Our target is a bacterial short-chain alcohol dehydrogenase. The site we are looking at combines a helical surface, part hydrophobic and part charged, with neighbouring loops that carry aromatic and small polar side chains.

Here is the target sequence: MIAHAVASDVSSADGCQAIIEAAAALGGADIFVSNAGTGSNETVAEAPDEKWYSYWDLHVMAAVRLSRSLADQMEVKGGGAMLMNVSICAVQPLWYEPIYNVTKAALLMFGKCLSVEMIKRNIRVNTLNPGLIRTPDWEKTARELAGDGWEDYLQKVADDNADIRRFGTIEELADFCVFLCSPRASYSVGSAYHVDGGMLKTV

The binder is a nanobody, and it starts as: QWQLVESGGGLVQAGGSLRLSCTASGFIFRLHDMGWYRQTAGNEREWVAFIDYDGVIGYADSVKGRFTISRDNAKNTVYLQMNSLKPEDTAVYYCAALRVFDLSFSWGQGTPVTVSS

Predicted starting complex, target first:
């Protein structure tokens, strides 16, 4: 496997341009996965405007800037696939993160709007809404909170939130990402897909 | 903005007791998992106890049987009752709240506890 890392702040236009140029230098993009993002924690009443703008740039404008230019690279090569990694919070908000919820909802709608345009260029665009995924950060945080009881703590988080009563694995999420970006998902166009073990209660 | 304020620390003789309090101001205390931690000079912060939003409790082996964590959601407060105190319990004690889906802690400023022999 060959990987090329480009250290760049994708919340800025210059950072996005660096990624676009690196992709062109490698022969142009075939698949774009928009995954940049981070959680927020605030109330609407207390959050400064600058935090709203910062998260808008990171979650929304990064996808806008990268997708519009990478689409040109894909079209020259006969098409491609794009996947927006959103969150179940785009459709079912968590109370402590209104900025995250709103910017992810905007990204969800952007993915649909983009799909309408991109299919004409033989580019499929879909969105993915993950729930509880068992990451190293989750294990680190559980150990910090609950010490030796960290596994029981994680089990309770899963029991309280996901109908399947466990976290999803990184591999389970990645397999779905790979499928949606592959030709095997050729009829999946402009759709949002939940990978959340039943956590989301909306339809 | 969330704030956590610890109180109840001080000087106590070995074998004595102290009750620490941590009062939260901010959004919804009853939905947060809470923990107590302690730190001595030059060392990393050490977990002491936790209580989740539902009342499930855990303790570090070094304090089990001597310390009791509890919460009062009506007062937005988590407590640490410390009995049979030892000089080794001397530290600055911090409370923390876990923001589950943000995977981050909100920390208090700490309250010092000194146990004299």
């Amino acid at each position: 496997m060959i990987a090329h890392a480009v250290a760049s702040d994708v919340s800025s236009a210059d950072g996005c341009q660096a990624i676009i140029e690196a992709a062109a230098a490698l022969g142009g993009a075939d698949i774009f996965v928009s995954n940049a993002g981070t959680g927020s924690n605030e109330t609407v009443a207390e959050a400064p405007d600058e935090k709203w703008y910062s998260y808008w740039d990171l979650h929304v404008m990064a996808a806008v800037r990268l997708s519009r230019s990478l689409a040109d690279q894909m079209e020259v090569k006969g098409g491609g696939a794009m996947l927006m990694n959103v969150s179940i919070c785009a459709v079912q908000p968590l109370w402590y993160e209104p900025i995250y919820n709103v910017t992810k909802a905007a990204l969800l709608m952007f993915g649909k709007c983009l799909s309408v345009e991109m299919i004409k260029r033989n580019i499929r665009v879909n969105t993915l809404n993950p729930g509880l995924i068992r990451t190293p950060d989750w294990e680190k945080t559980a150990r910090e909170l609950a010490g030796d009881g960290w596994e029981d703590y994680l089990q309770k988080v899963a029991d309280d939130n996901a109908d399947i009563r466990r976290f999803g694995t990184i591999e389970e999420l990645a397999d779905f990402c790979v499928f949606l970006c592959s030709p095997r998902a050729s009829y999946s166009v402009g759709s949002a897909y939940h990978v959340d073990g039943g956590m989301l209660k909306t339809v | 903005q969330w704030q956590l304020v610890e109180s109840g620390g001080g000087l106590v003789q070995a074998g004595g007791s102290l009750r620490l309090s941590c009062t939260a101001s901010g959004f919804i205390f009853r939905l947060h998992d809470m923990g107590w931690y302690r730190q001595t000079a030059g060392n990393e912060r050490e977990w002491v106890a936790f209580i989740d939003y539902d009342g499930v409790i855990g303790y570090a082996d070094s304090v089990k049987g001597r310390f009791t964590i509890s919460r009062d959601n009506a007062k937005n407060t988590v407590y640490l009752q410390m009995n049979s105190l030892k000089p080794e319990d001397t530290a600055v004690y911090y409370c923390a709240a876990l923001r589950v889906f943000d995977l981050s802690f909100s920390w208090g400023q700490g309250t010092p506890v000194t146990v004299s022999s």

Numbering runs sequentially along each chain, with no antibody scheme. Every structure and binding effect I describe is computed, not observed.

At the start, the binder's D33, W47, F50, L98 and F105 gather around the target's L145. CDR2 meets the target's K156, while CDR1 and part of CDR3 reach the loops. We compare each mutant with the template, meaning the best design so far.

With Y53R+L98R+V100Y, predicted binding weakens sharply. In the template, Y53 hydrogen-bonds to the target's D160, L98 rests against its T141 and L145, and V100 against its W138. The mutant cannot be placed reliably. Burying an arginine at 98 could be costly, but three simultaneous substitutions let us blame none individually.

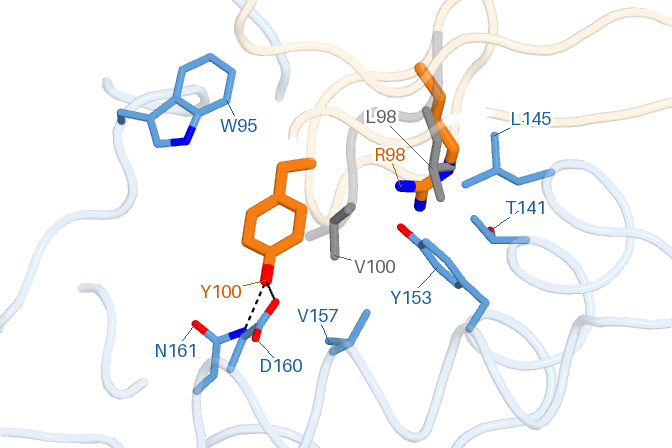
Here are V100Y and L98R, old side chains gray and new ones orange, with target residues including W95, T141, L145 and Y153 in blue. The close-ups each come from a single predicted structure, whose polar contacts are dashed; the description keeps to bonds found in a majority of the models.

If we make F105Y, the template is expected to remain by far the better binder. F105 lies against the target's T141, E144 and L145, and with tyrosine there is no trustworthy model of the complex. Only a hydroxyl is added, so perhaps this spot lacks room or a partner for it.

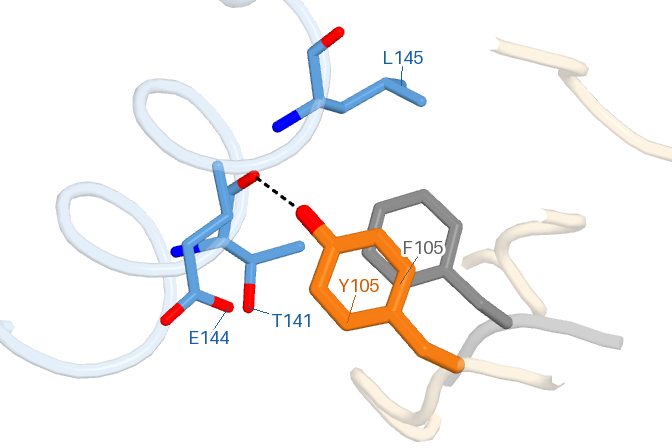
F105Y appears beside the target's T141, E144 and L145.

After D54Y, the binder shows a large loss in predicted affinity. D54, in CDR2, forms a salt bridge with the target's K156. Tyrosine cannot supply that negative charge, which probably helps explain why the mutant finds no convincing position.

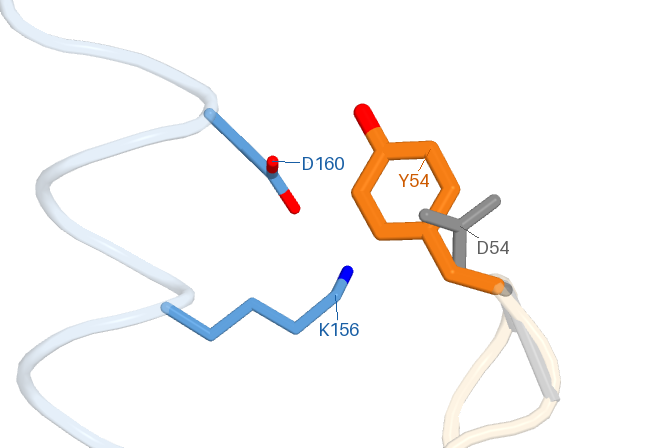
D54Y is laid onto the template's pose, near the target's K156 and D160.

When introduced into this binder, F50V severely impairs modelled binding. The ring of F50 covers the target's L145 and A146, whereas the mutant's placement is uncertain. Valine is hydrophobic too, but likely too short to reach across that surface.

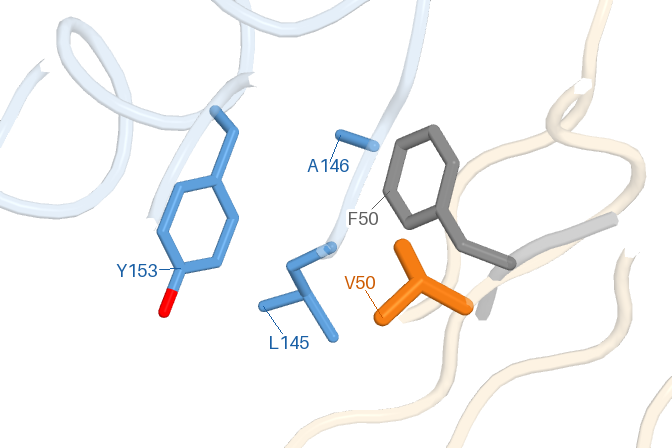
F50V is shown with the target's L145, A146 and Y153.

With L98E in place, the prediction is that the binder holds the target far less well. No dependable complex emerges. Leucine sits against the target's T141 and L145, and a carboxylate there would presumably shed water with no positive charge to compensate.

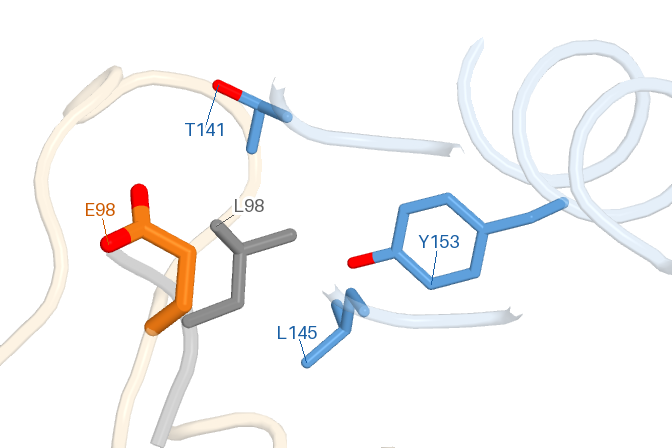
L98E is drawn beside the target's T141, L145 and Y153.

Y53D makes computed binding weaker. We give up the tyrosine that hydrogen-bonds to the target's D160, and the new contacts cannot be established. One reasonable inference is repulsion, since aspartate would face another acid. Our template is still the starting design.

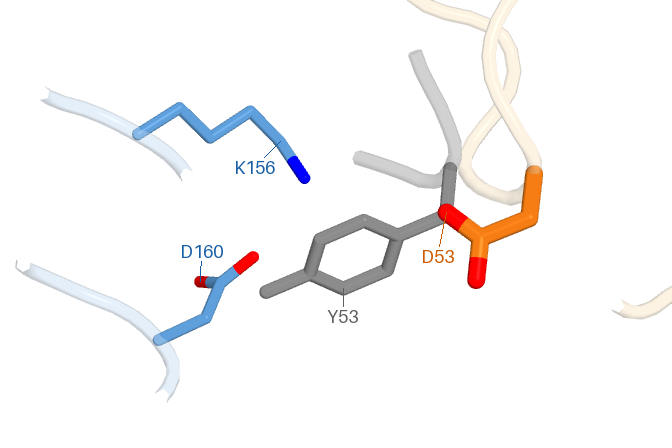
Y53D appears with the target's K156 and D160.

With D102S, predicted binding improves greatly. D102, in CDR3, only grazes the target's G39, S40, N41 and Y96. Serine makes no lasting contact, and the binder's F101 even loses its packing against the target's Y96, so the contacts do not explain the gain. Possibly the aspartate pays for being partly buried without a partner, a cost that a small neutral residue avoids. This mutant becomes the template.

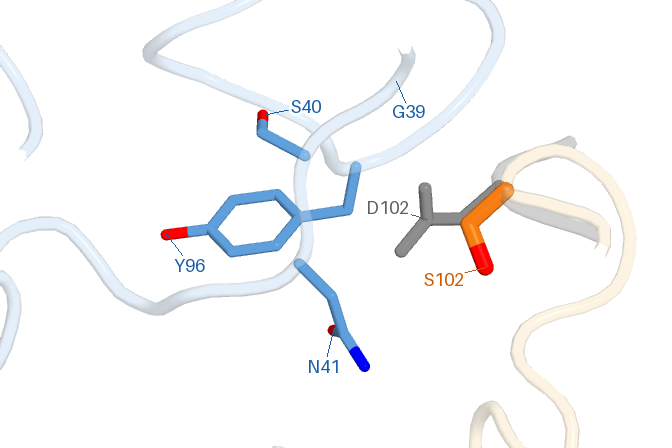
D102S is seen near the target's G39, S40, N41 and Y96.

If L98H goes ahead, the new template is predicted to be much the better binder. Histidine still meets the target's T141 and L145, but elsewhere the binder's I28, W47 and V100 lose their packing against the target's Y96, L145 and W138, respectively. That suggests a flat, polar ring fits here only by unsettling the wider interface.

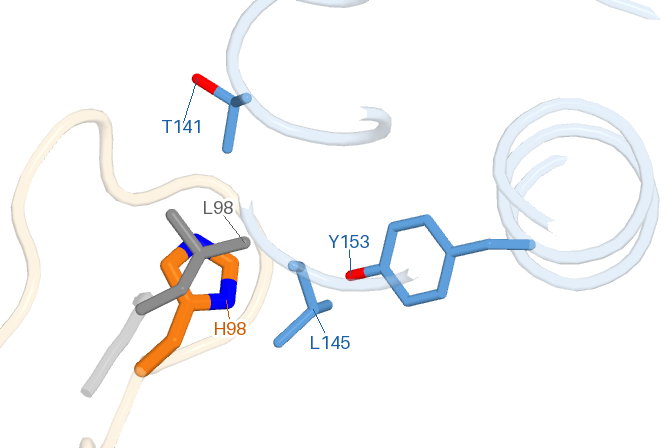
L98H is shown against the target's T141, L145 and Y153.

After F50L, computed affinity falls far below the template's, and the binding geometry is unresolved. Leucine is larger than valine, yet it also fails to stand in for phenylalanine. The target's L145 and A146 seem to need the breadth of the ring.

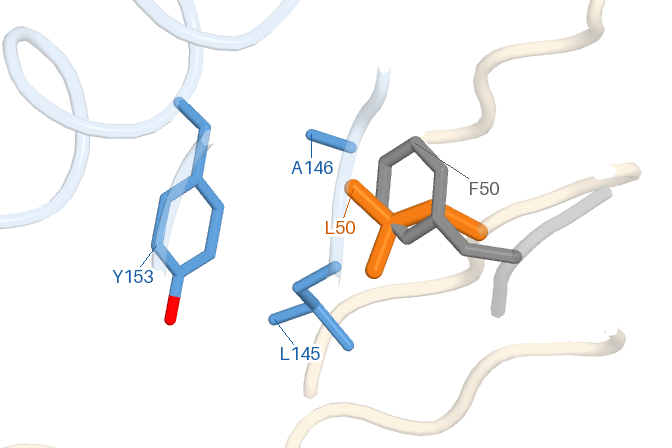
F50L appears beside the target's L145, A146 and Y153.

Introducing L103P is predicted to impair binding heavily. L103 nestles against the target's D137, W138 and T141, while the mutant has no well-defined fit. Proline shortens the side chain's reach and restricts the backbone, so it may both sacrifice that packing and distort CDR3.

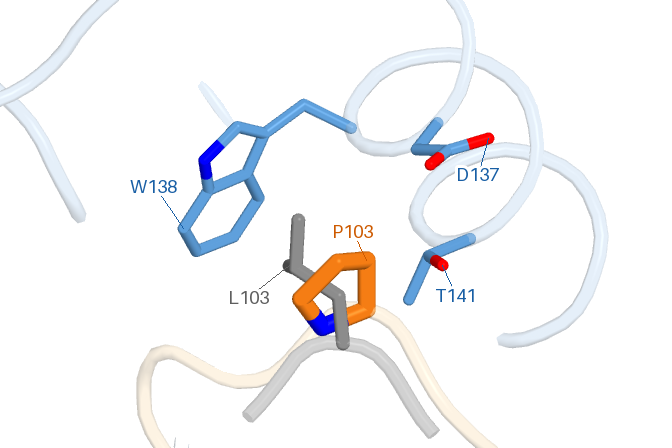
L103P is drawn with the target's D137, W138 and T141.

With D33Y in place, we expect much poorer binding. D33, in CDR1, touches the target's L145 and Y153 and hydrogen-bonds to the latter. The mutant cannot be positioned with confidence. A bulky ring probably crowds a space where a short hydrogen-bond acceptor fits.

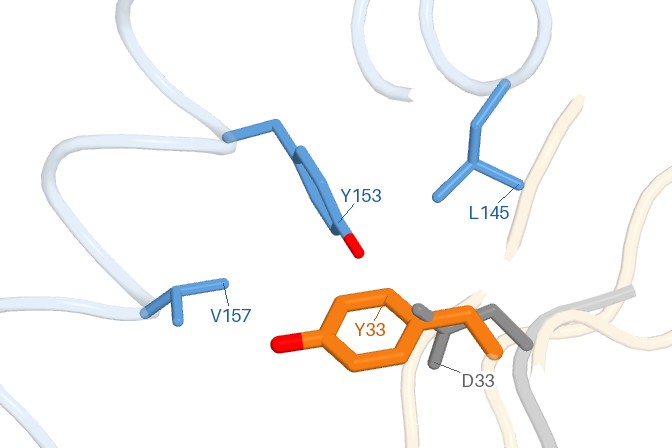
D33Y is shown with the target's L145, Y153 and V157.

M34Y makes essentially no difference to predicted binding. Methionine and tyrosine alike only brush the target's L145. Although it is next door to D33, this side chain apparently contributes little to the interface, and the template keeps M34.

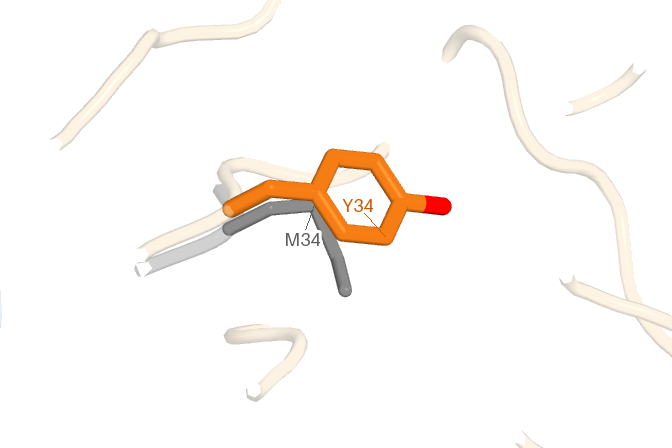
M34Y appears alone, with no target residue close enough to draw.

With L98I, modelled binding weakens greatly. Isoleucine keeps the packing against the target's T141 and L145, and the binder's R99 even gains a hydrogen bond to the backbone of the target's E42. The contacts leave this loss unexplained. Since even an isomer fares badly, leucine's particular shape may matter as well as its hydrophobicity.

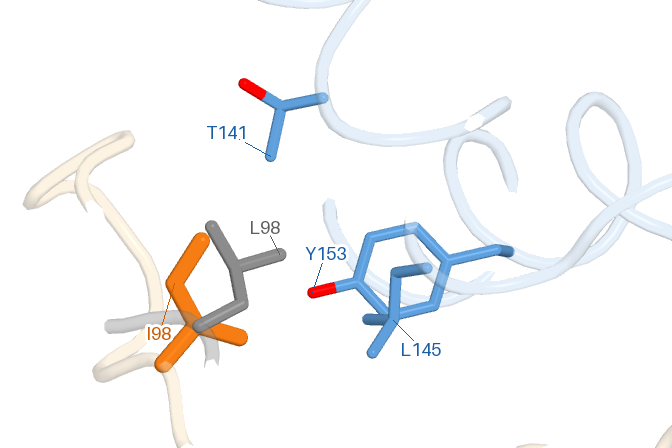
L98I is seen beside the target's T141, L145 and Y153.

If we make G26H+Y53K+S104K, the template is outperformed in predicted binding. S104 has no stable partner, but K104 reaches the target's T38, packs against it, and hydrogen-bonds to T38, Y55 and the backbone of G39. H26, like the glycine before it, merely skirts the target. K53 gives up the hydrogen bond to the target's D160 and brings a positive charge near its K156.

Meanwhile, the binder's R99 rearranges. It trades packing on the target's N41 and a hydrogen bond to the Y96 backbone for a salt bridge with E97 and a hydrogen bond to the S40 backbone. The long reach of K104 is an appealing explanation, but no mutant isolates it. All three substitutions enter the template.

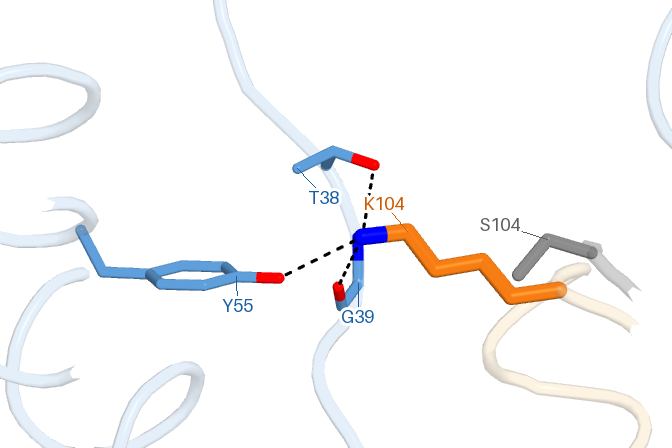
S104K is shown with the target's T38, G39 and Y55.

After H32F+F50L+F105N, the binder shows a steep loss in expected affinity. In the template, H32 leans on the target's Y96, while F50 and F105 flank its L145. The mutant yields no credible arrangement. F50L is already damaging alone in an earlier template, and asparagine at 105 removes another ring from that patch. We cannot tell what H32F contributes.

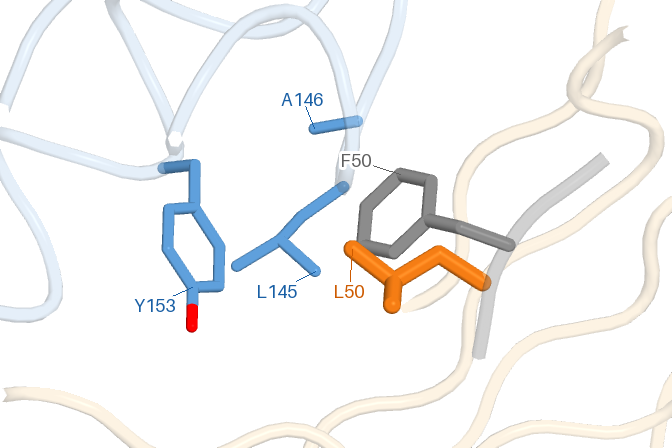
F50L, from this triple mutant, is drawn with the target's L145, A146 and Y153.

When introduced into the template, R99Y improves predicted binding. Arginine hydrogen-bonds to the target's N41 and S40 backbone, lies against Y96 and E97, and forms a salt bridge with E97. Tyrosine packs against N41, Y96 and E97 and hydrogen-bonds to E97, while the binder's F101 loses contact with the target's M199. A rigid ring with a polar tip may suit these loops well enough to outweigh the lost salt bridge. We keep it.

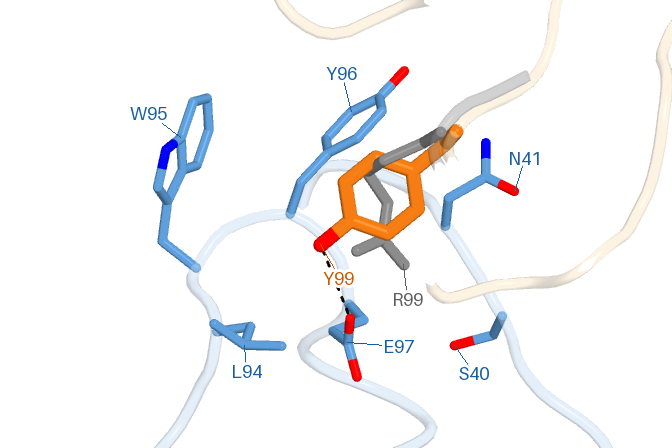
R99Y appears among target loop residues including S40, N41, Y96 and E97.

The best design overall is therefore G26H+Y53K+R99Y+D102S+S104K. Its interface is confidently modelled, and it is predicted to bind far better than the start.

Its sequence is: QWQLVESGGGLVQAGGSLRLSCTASHFIFRLHDMGWYRQTAGNEREWVAFIDKDGVIGYADSVKGRFTISRDNAKNTVYLQMNSLKPEDTAVYYCAALYVFSLKFSWGQGTPVTVSS

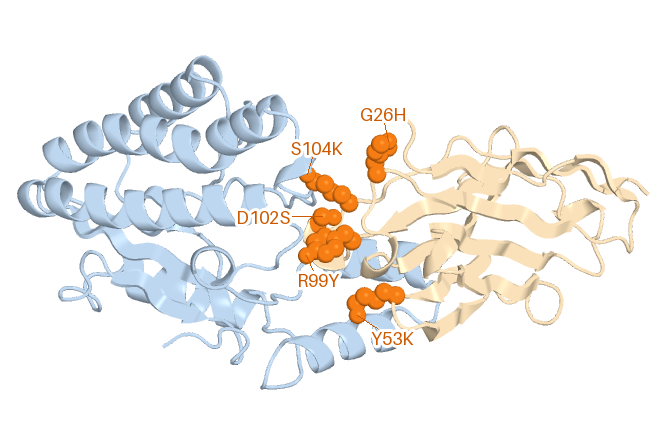
The whole final complex shows the target in pale blue and the binder in pale orange, with side chains that differ from the start as orange spheres.

So what does this target want? On the helical surface around its T141 and L145, the predictions favor closely fitted hydrophobic side chains from the binder: phenylalanine at 50 and 105, leucine at 98 and 103. Beside that core, they favor the binder's D33 for the target's Y153, and its D54 for the target's K156.

Toward the target's loops, they favor tyrosine at binder position 99, a small neutral residue at 102 and, with less certainty, lysine at 104. They argue against acids at 53, 98 and 102, proline at 103, and tyrosine at 33 or 54. Above all, they warn against assuming that a similar side chain will do around the target's L145, where even F50L, L98I and F105Y carry large predicted costs.